Shaping a nanobody against a plant family 61 glycosyltransferase

A tryptophan, set in a helix just after a glycine, is the landmark of this binding site. It belongs to a glycosyltransferase 61 catalytic domain-containing protein from flowering plants (Mesangiospermae), and the sequence shown may be only one domain of that protein. The binder was a 120-residue nanobody. Nothing was measured in a laboratory: every structure and every outcome here was computed.

Target sequence: MAPTNLGEIANQKPRLALLLRNGSRSLENEGEVVAMAEEMGFAVEVMRPEKTTELAAIYMVLNRSEVMLGVHGAAMTHFLFMRPGSVFVQIIPIGTEWASETYYGAPARRMGLRYISYKVKAEESSLWKEYGKEHPVVREPGTINARGWEETKRVYLDRQNVRLDLGRFRRTMDRVRRYLESRRPEKVEEEERN

Starting nanobody: EVQLVESGGGLVQPGGSLRLSCTTSTSLARLYAVGWYRQAPGKQRELVASIANDGVPYYADSMKGRFTISRDNARNTVFLEMNNLTTEDTAVYYCNAERVDRRLNGFNYWGQGTQVTVSS

Modelled complex:
């Protein structure tokens, strides 16, 4: 019974790359999210890419990571650097579902990633405080989207931020953790023997 | 690079109806939204109705109840049903398609327009 490989022995924690944004659609409780992910057993690496960030640096972090996590935005295109079988979790603010799925979710699945969408609820969005729970911006974002891209951008892309409900988000991350646990070489090797 | 072909315009008496069609050169699923604008002589172009790729419509307030927008994904066509027309509805009607790229930039494409004339 040989060990699976030396790299796995040295790196027992799955690596999670958290891609943070500069400006709109920020993750307001990013520190709590990092703390929770670390408590759950992830080795968290935080990135805040800028226009000047070298692509190679982003590649090196993502290609070695088992999980990519971020809020919807153009930086989600970096899912292309993940290895097949890795997990991509996209936090999807209210009113941004079409672009999230079309440009990042569906392509990630086709590339062989485990794609998980986390659809933000009203209470997790800054829009709830701004417009109220019953306003169409919050309750029926499709009606705002139908006004055109400029209105969608103004309301949902440029001015919205998110604060995750940790209890709710933990359930998503539990699924991620269990998926990764089921793929560990030691566990797979044991199951194959039985 | 999205081409739009409008049809269905013409001359109609007050109280009448018309159905406008806009056929797109690309799949409606690849478009963010398709809509209808109109421009009467001496006025600015105004939105009439739009329909997002999830099928949710939007109507300008003055058009509600009289106009219906719909889509047929299989034929890449968006329709505007116009009922109870008045002379105030006389205008050139333009189809507009919006595409959003992977960088989340929006692009607008326009048809050549189709004339609607409401006259006795």
């Amino acid at each position: 019974m040989a060990p699976t490989n030396l790299g796995e022995i040295a790196n027992q924690k799955p690596r999670l790359a958290l891609l943070l944004r500069n400006g709109s659609r920020s993750l307001e409780n990013e520190g709590e999210v990092v703390a929770m992910a670390e408590e759950m057993g992830f080795a968290v690496e935080v990135m805040r890419p800028e226009k000047t960030t070298e692509l190679a640096a982003i590649y090196m972090v993502l290609n070695r990571s088992e999980v990519m996590l971020g809020v919807h935005g153009a930086a989600m295109t970096h899912f292309l650097f993940m290895r097949p079988g890795s997990v991509f979790v996209q936090i999807i603010p209210i009113g941004t579902e079409w672009a999230s799925e079309t440009y990042y979710g569906a392509p990630a699945r086709r590339m062989g990633l485990r794609y998980i969408s986390y659809k933000v609820k009203a209470e997790e969005s800054s829009l709830w405080k701004e417009y109220g729970k019953e306003h169409p911006v919050v309750r029926e974002p499709g009606t705002i989207n139908a006004r055109g891209w400029e209105e969608t951008k103004r309301v949902y892309l440029d001015r919205q931020n998110v604060r995750l409900d940790l209890g709710r988000f933990r359930r998503t991350m539990d699924r991620v953790r269990r998926y990764l646990e089921s793929r560990r070489p030691e566990k797979v090797e044991e199951e194959e023997r039985n | 690079e999205v081409q739009l072909v409008e049809s269905g315009g013409g001359l109609v008496q007050p109280g009448g109806s018309l159905r406008l069609s806009c056929t797109t050169s690309t799949s409606l699923a690849r478009l963010y939204a398709v809509g209808w604008y109109r421009q009467a002589p001496g006025k600015q172009r105004e939105l009439v109705a739009s329909i997002a790729n999830d099928g949710v419509p939007y109507y300008a307030d003055s058009m509600k109840g009289r106009f219906t927008i719909s889509r047929d994904n299989a034929r890449n066509t968006v329709f505007l049903e116009m009922n109870n027309l008045t002379t105030e509805d006389t205008a050139v009607y333009y189809c507009n398609a919006e595409r959003v790229d992977r960088r989340l930039n929006g692009f607008n494409y326009w048809g050549q327009g189709t004339q609607v004339t409401v006259s006795s």

Residues are numbered sequentially along each chain, without an antibody numbering scheme. Each step made one or more substitutions in the template, meaning the best design up to that point, and the variant was compared with that template.

In the starting model, all three of the nanobody's complementarity-determining regions (CDRs) met a largely helical surface. Tyr32 of CDR1 lay among the target's Trp98, Asn145, Gly148, Thr152 and the landmark Trp149. CDR2 covered the target's Gly142, Thr143, Ala146 and Arg147 and also touched its Trp98. CDR3 ran past the target's Trp149 toward its Tyr103 and Tyr104 and a loop bearing His72 and Gly73.

Step 1. Should L31D, P57G and Y58F be adopted together, the prediction was that the target would be held far more weakly. In the template, the binder's Leu31 only grazed the target's Trp98, and Pro57 only grazed its Ala146, while Tyr58 rested against the target's Ala146 and Arg147. The variant could not be placed reliably on the target, so its contacts were unknown. A new charge in CDR1, a more flexible CDR2 backbone or the missing hydroxyl could each have done harm, and this step could not separate them. All three substitutions were discarded.

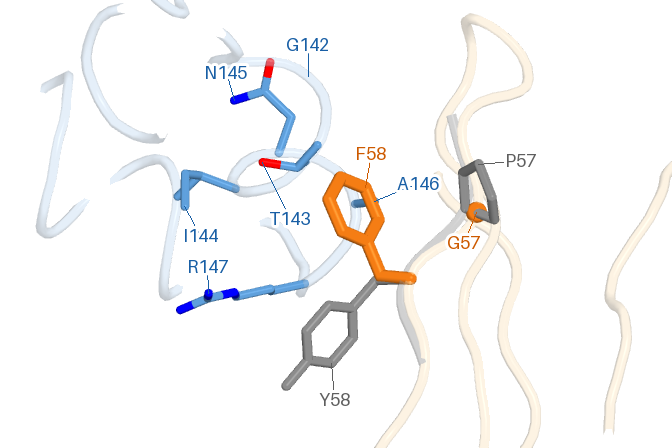
Y58F and P57G beside the target's Gly142 to Arg147, with the variant laid onto the template's pose, old side chains in gray, new ones in orange and target residues in blue. The close-ups each come from a single predicted structure, whose polar contacts are dashed; the text goes by what most predictions agree on, which may be fewer bonds.

Step 2. For Y32F, the computed binding call was an improvement over the template. The binder's Tyr32 had packed against the target's Trp98, Asn145, Gly148, Trp149 and Thr152, and had hydrogen-bonded to Thr152 and to both the backbone and side chain of Asn145. Phe32 kept all of the packing and none of the hydrogen bonds. A buried hydroxyl must give up its bonds to water, and those it makes in exchange do not always repay the cost. The likely reading was that this pocket valued the ring and was better off without the polar tip. Y32F entered the template.

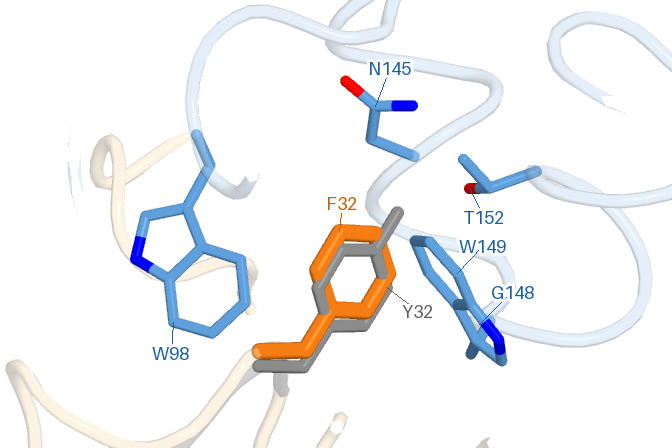
Y32F among the target's Trp98, Asn145, Gly148, Trp149 and Thr152.

Step 3. Making E98Y in this binder sent predicted binding sharply down. The binder's Glu98, in CDR3, had lain against the target's Gly148 and Trp149 and hydrogen-bonded to the backbone of Trp149. Tyrosine touched the same residues but lost that bond, and farther along the loop the backbone of the binder's Leu104 also lost its hydrogen bond to Trp149. This suggested that position 98 needed a slender side chain with a well-placed polar end, and that a bulky ring disturbed the way CDR3 sat on the tryptophan. Glu98 stayed.

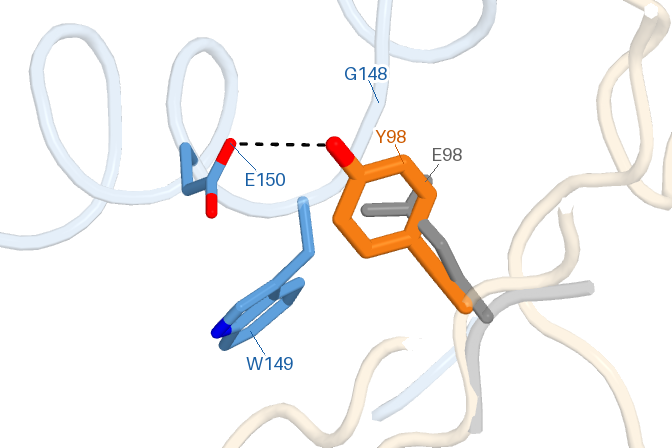
E98Y next to the target's Gly148, Trp149 and Glu150.

Step 4. The variant carrying F32R, V56L and P57M underperformed the template in predicted binding by a wide margin. The binder's Arg32 hydrogen-bonded to the target's Asn145 and retained most of the pocket contacts, but no longer reached Gly148. In CDR2, Leu56 touched the target's Gly142 without reaching Thr143, and Met57 made no consistent contact. The binder's Ala52 also came away from the target's Ala146, and Tyr58 from its Arg147. A charge in the pocket between the tryptophans was a plausible culprit, but so was the loosened CDR2, and none of the substitutions was tested alone. The template was unchanged.

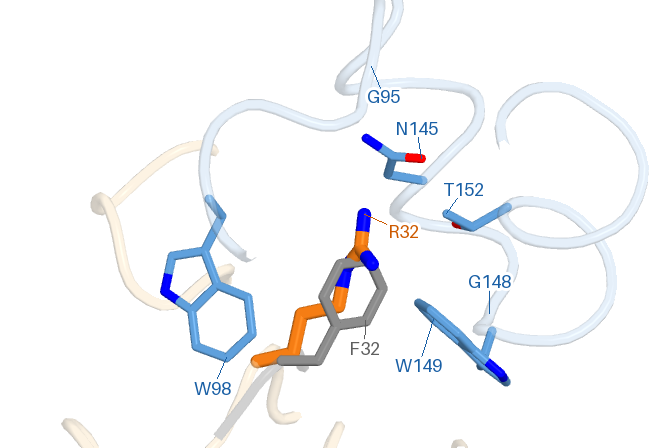
F32R with the target's Trp98, Asn145, Gly148, Trp149 and Thr152.

Step 5. With R30G, the target was expected to be held about as tightly as before. The binder's Arg30 had only brushed the target's Trp98, and glycine did the same. Removing a long, charged side chain to so little effect implied that it had contributed little at this edge of the interface. The substitution was not taken up at this step.

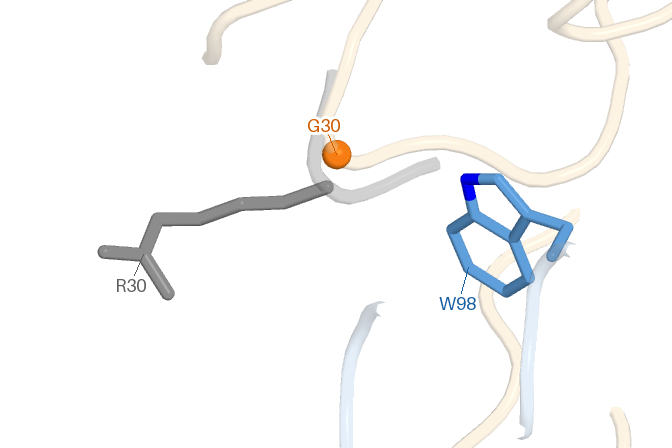
R30G near the target's Trp98.

Step 6. The call on V100L was improved predicted binding. The binder's Val100, in CDR3, had packed against the target's Trp98 and Trp149 while its backbone hydrogen-bonded to the target's Tyr103. Leucine preserved these contacts and added packing against Tyr103 itself. Nearby, the binder's Arg102 gave up its packing on that tyrosine, and the binder's Leu104 gained contact with the target's Tyr104. Leucine is a carbon larger than valine and branches farther from the backbone, which probably let it fill the space among the aromatic rings more fully. V100L joined Y32F in the template.

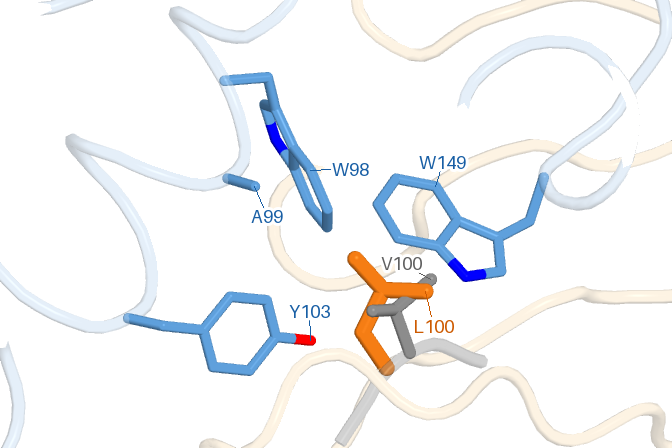
V100L among the target's Trp98, Ala99, Tyr103 and Trp149.

Step 7. When S50E was made, modelled binding dropped steeply. The binder's Ser50, in CDR2, had hydrogen-bonded to the backbone of the target's Ala146. The variant yielded no trustworthy pose, so any explanation had to come from the template. A serine hydroxyl can donate a hydrogen bond to a backbone carbonyl at close range, whereas glutamate is longer, negatively charged and normally only an acceptor. It may have been both too large and the wrong partner for this spot. Ser50 was retained.

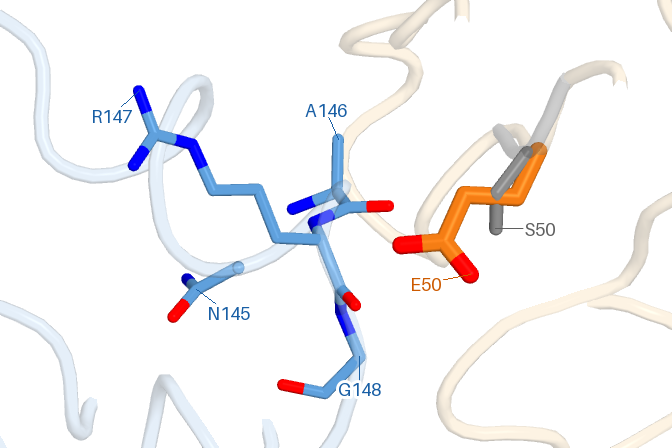
S50E beside the target's Asn145, Ala146, Arg147 and Gly148, with the variant laid onto the template's pose.

Step 8. The V56S variant ran level with the template in predicted binding. The binder's Val56 had touched the target's Gly142 and Thr143, and the smaller, polar serine kept only Gly142. The Thr143 contact therefore seemed dispensable. Leu56 had lost the same contact in step 4, so that loss alone was unlikely to explain the large drop seen there. The template kept Val56.

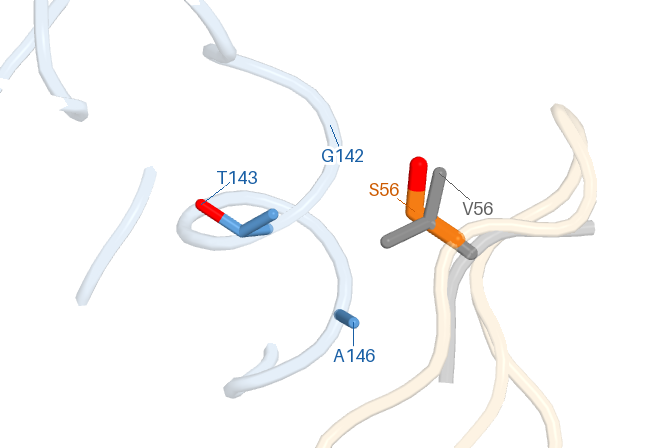
V56S near the target's Gly142, Thr143 and Ala146.

Step 9. Were R30E adopted, the computed grip on the target would be essentially the same. In the current template the binder's Arg30 skimmed the target's Trp98 and Tyr103, and glutamate was just as peripheral. Position 30 had now tolerated both removal of its side chain and reversal of its charge, which argued against any important electrostatic role. R30E was not carried forward.

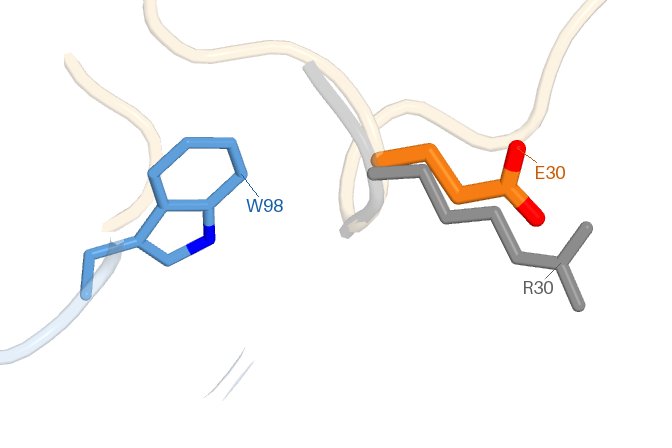
R30E near the target's Trp98.

Step 10. For R30G, E98Q and R102Y together, the predicted verdict was better binding than the template's. The binder's Gly30 remained at the fringe. Its Gln98 matched glutamate in packing on the target's Gly148 and Trp149 and in bonding to the Trp149 backbone, and its Tyr102 preserved the backbone hydrogen bond that arginine had made to the target's Tyr104. The new contact lay elsewhere, between the binder's Leu104 and the target's Leu157. Glutamine offers nearly the shape of glutamate without a charge to bury, which may have helped, as may a subtle resettling of CDR3. R30G had been neutral alone on an earlier template, but neither of the others was isolated, so the credit belonged to the set. All three entered the template.

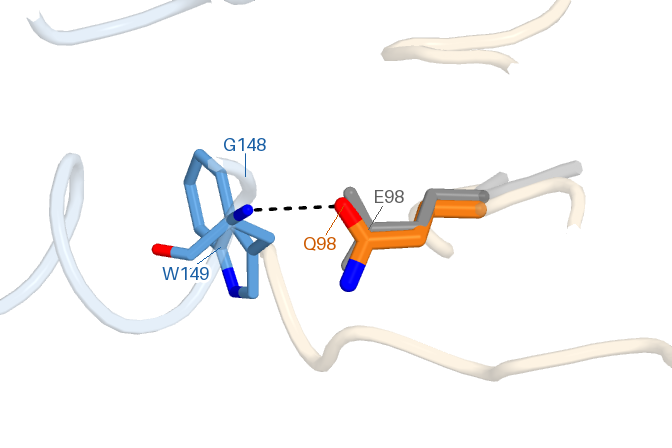
E98Q against the target's Gly148 and Trp149.

Step 11. Introducing R103Y left predicted binding about where it was. The binder's Arg103 had made only glancing contact with the target's Ala74 and Tyr104. The new tyrosine settled against the target's Ala74 and Thr77, and the binder's Val56 picked up a contact with the target's Ala146. The contacts did not explain why this extra packing brought no benefit, a reminder that a larger interface need not be a better one. Arg103 remained in the template.

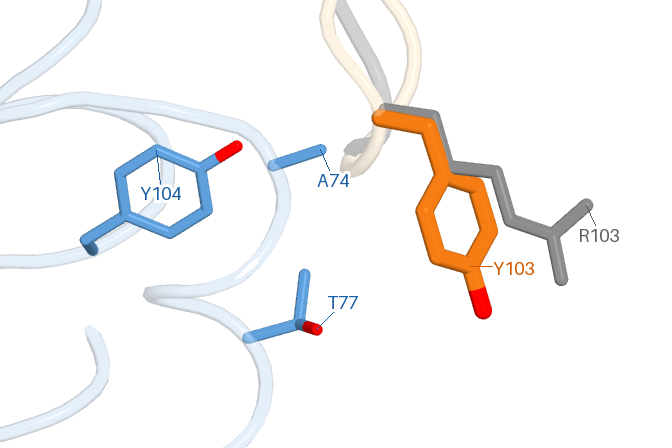
R103Y with the target's Ala74, Thr77 and Tyr104.

Step 12. The variant combining L31F, F32N and G106Y fell far short of the template in modelled binding. Beforehand, the binder's Leu31 had lightly touched the target's Trp98, Gly106 had lightly touched its Trp149, and Phe32 had filled the pocket lined by both. Afterward, no dependable binding pose emerged. Exchanging that ring for a small, polar asparagine would be expected to leave the pocket underfilled, although the added bulk at positions 31 and 106 could also have been responsible. None of the three was kept.

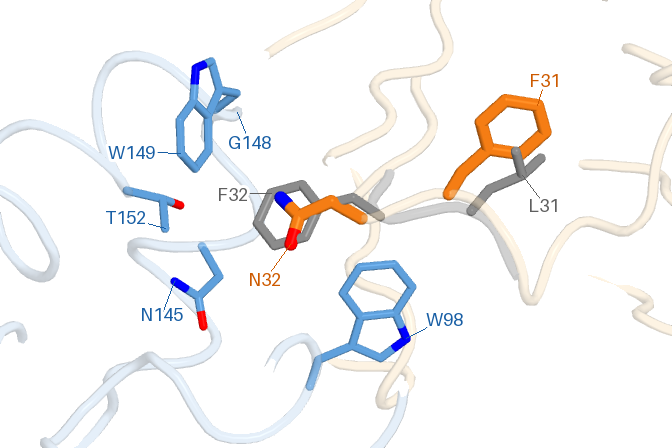
F32N and L31F by the target's Trp98, Asn145, Gly148, Trp149 and Thr152.

Step 13. With L100I in place, the target was predicted to be held more weakly. The binder's Ile100 still packed against the target's Trp98, Tyr103 and Trp149 and kept the backbone bond to Tyr103. The difference appeared at the binder's Leu104, which lost both its packing and its backbone hydrogen bond to the target's Trp149. Isoleucine has the same atoms as leucine but, like valine, branches right next to the backbone. Since leucine did better than both, shape seemed to matter here as well as hydrophobicity. Leu100 stayed.

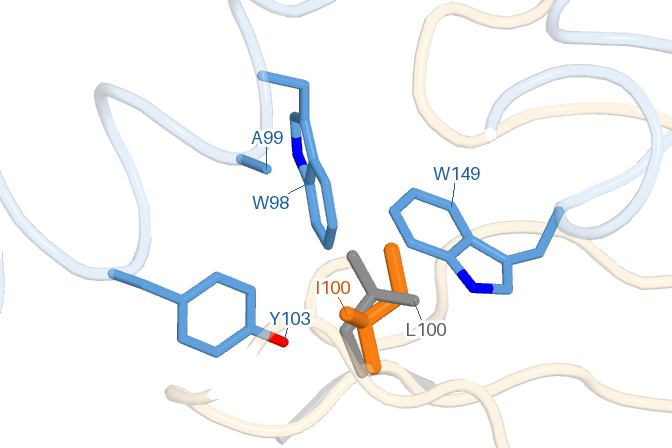
L100I among the target's Trp98, Ala99, Tyr103 and Trp149.

Step 14. A52Q drew a computed call of weakened binding. The binder's Ala52 had sat against the target's Ala146, and glutamine extended that contact to the target's Asn145. The binder's Asn53 also gained a hydrogen bond to the target's Trp98, but its Leu104 lost touch with the target's Leu157. One interpretation was that a longer side chain, wedged against the helix, shifted the nanobody enough to compromise the fit of CDR3. The template kept Ala52.

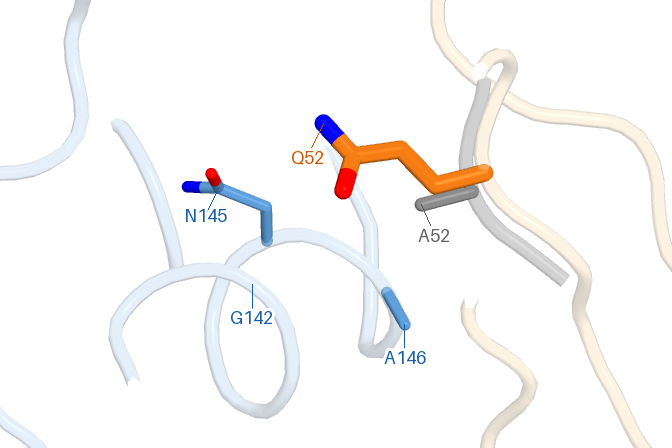
A52Q beside the target's Gly142, Asn145 and Ala146.

Step 15. Making F32Y lowered predicted binding. The binder's Tyr32 packed against the same target residues as phenylalanine, and its restored hydroxyl hydrogen-bonded to the target's Thr152 and the backbone of Asn145. This mirrored step 2 in a template that had since changed at several other positions. In both settings the plain ring came out ahead, strengthening the inference that these hydrogen bonds did not repay the burial of a hydroxyl. Phe32 was retained.

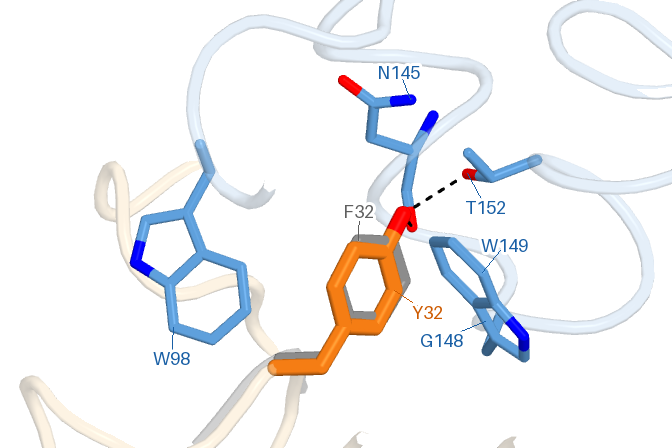
F32Y among the target's Trp98, Asn145, Gly148, Trp149 and Thr152.

The best design overall was the template from step 10, carrying R30G, Y32F, E98Q, V100L and R102Y. It was predicted to bind far better than the starting nanobody, and its interface was modelled with confidence. That model also showed a backbone hydrogen bond from the binder's Ala29 to the target's Trp98.

Final nanobody: EVQLVESGGGLVQPGGSLRLSCTTSTSLAGLFAVGWYRQAPGKQRELVASIANDGVPYYADSMKGRFTISRDNARNTVFLEMNNLTTEDTAVYYCNAQRLDYRLNGFNYWGQGTQVTVSS

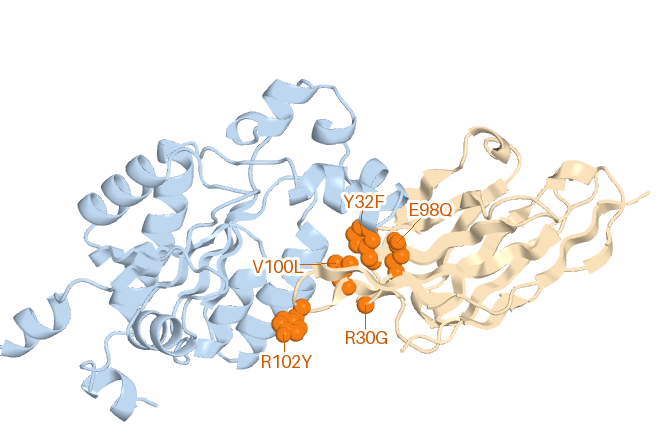
The whole final complex, with the target in pale blue, the binder in pale orange and the side chains that differ from the start as orange spheres.

Taken together, the predictions favored a binder built around the target's Trp98 and Trp149. Binder position 32 did best with phenylalanine, an aromatic ring without a polar tip, and position 100 with leucine, which reached both tryptophans and the target's Tyr103. Position 98 suited a slender polar side chain, glutamine or glutamate, able to hydrogen-bond to the backbone of the target's Trp149. The binder's Leu104 was never substituted, but its hold on Trp149 or Leu157 slipped in several variants predicted to be weaker, so it appeared worth protecting. Against the target's Ala146, the models favored small residues, serine at binder position 50 and alanine at 52.

Binder positions 30, 56 and 103 tolerated the single substitutions tried, with no predicted gain. The predictions argued against a hydroxyl at position 32, a bulky ring at 98, branching next to the backbone at 100, and long side chains at 50 or 52. Arginine and asparagine at position 32 were also suspect, though each was seen only alongside other substitutions.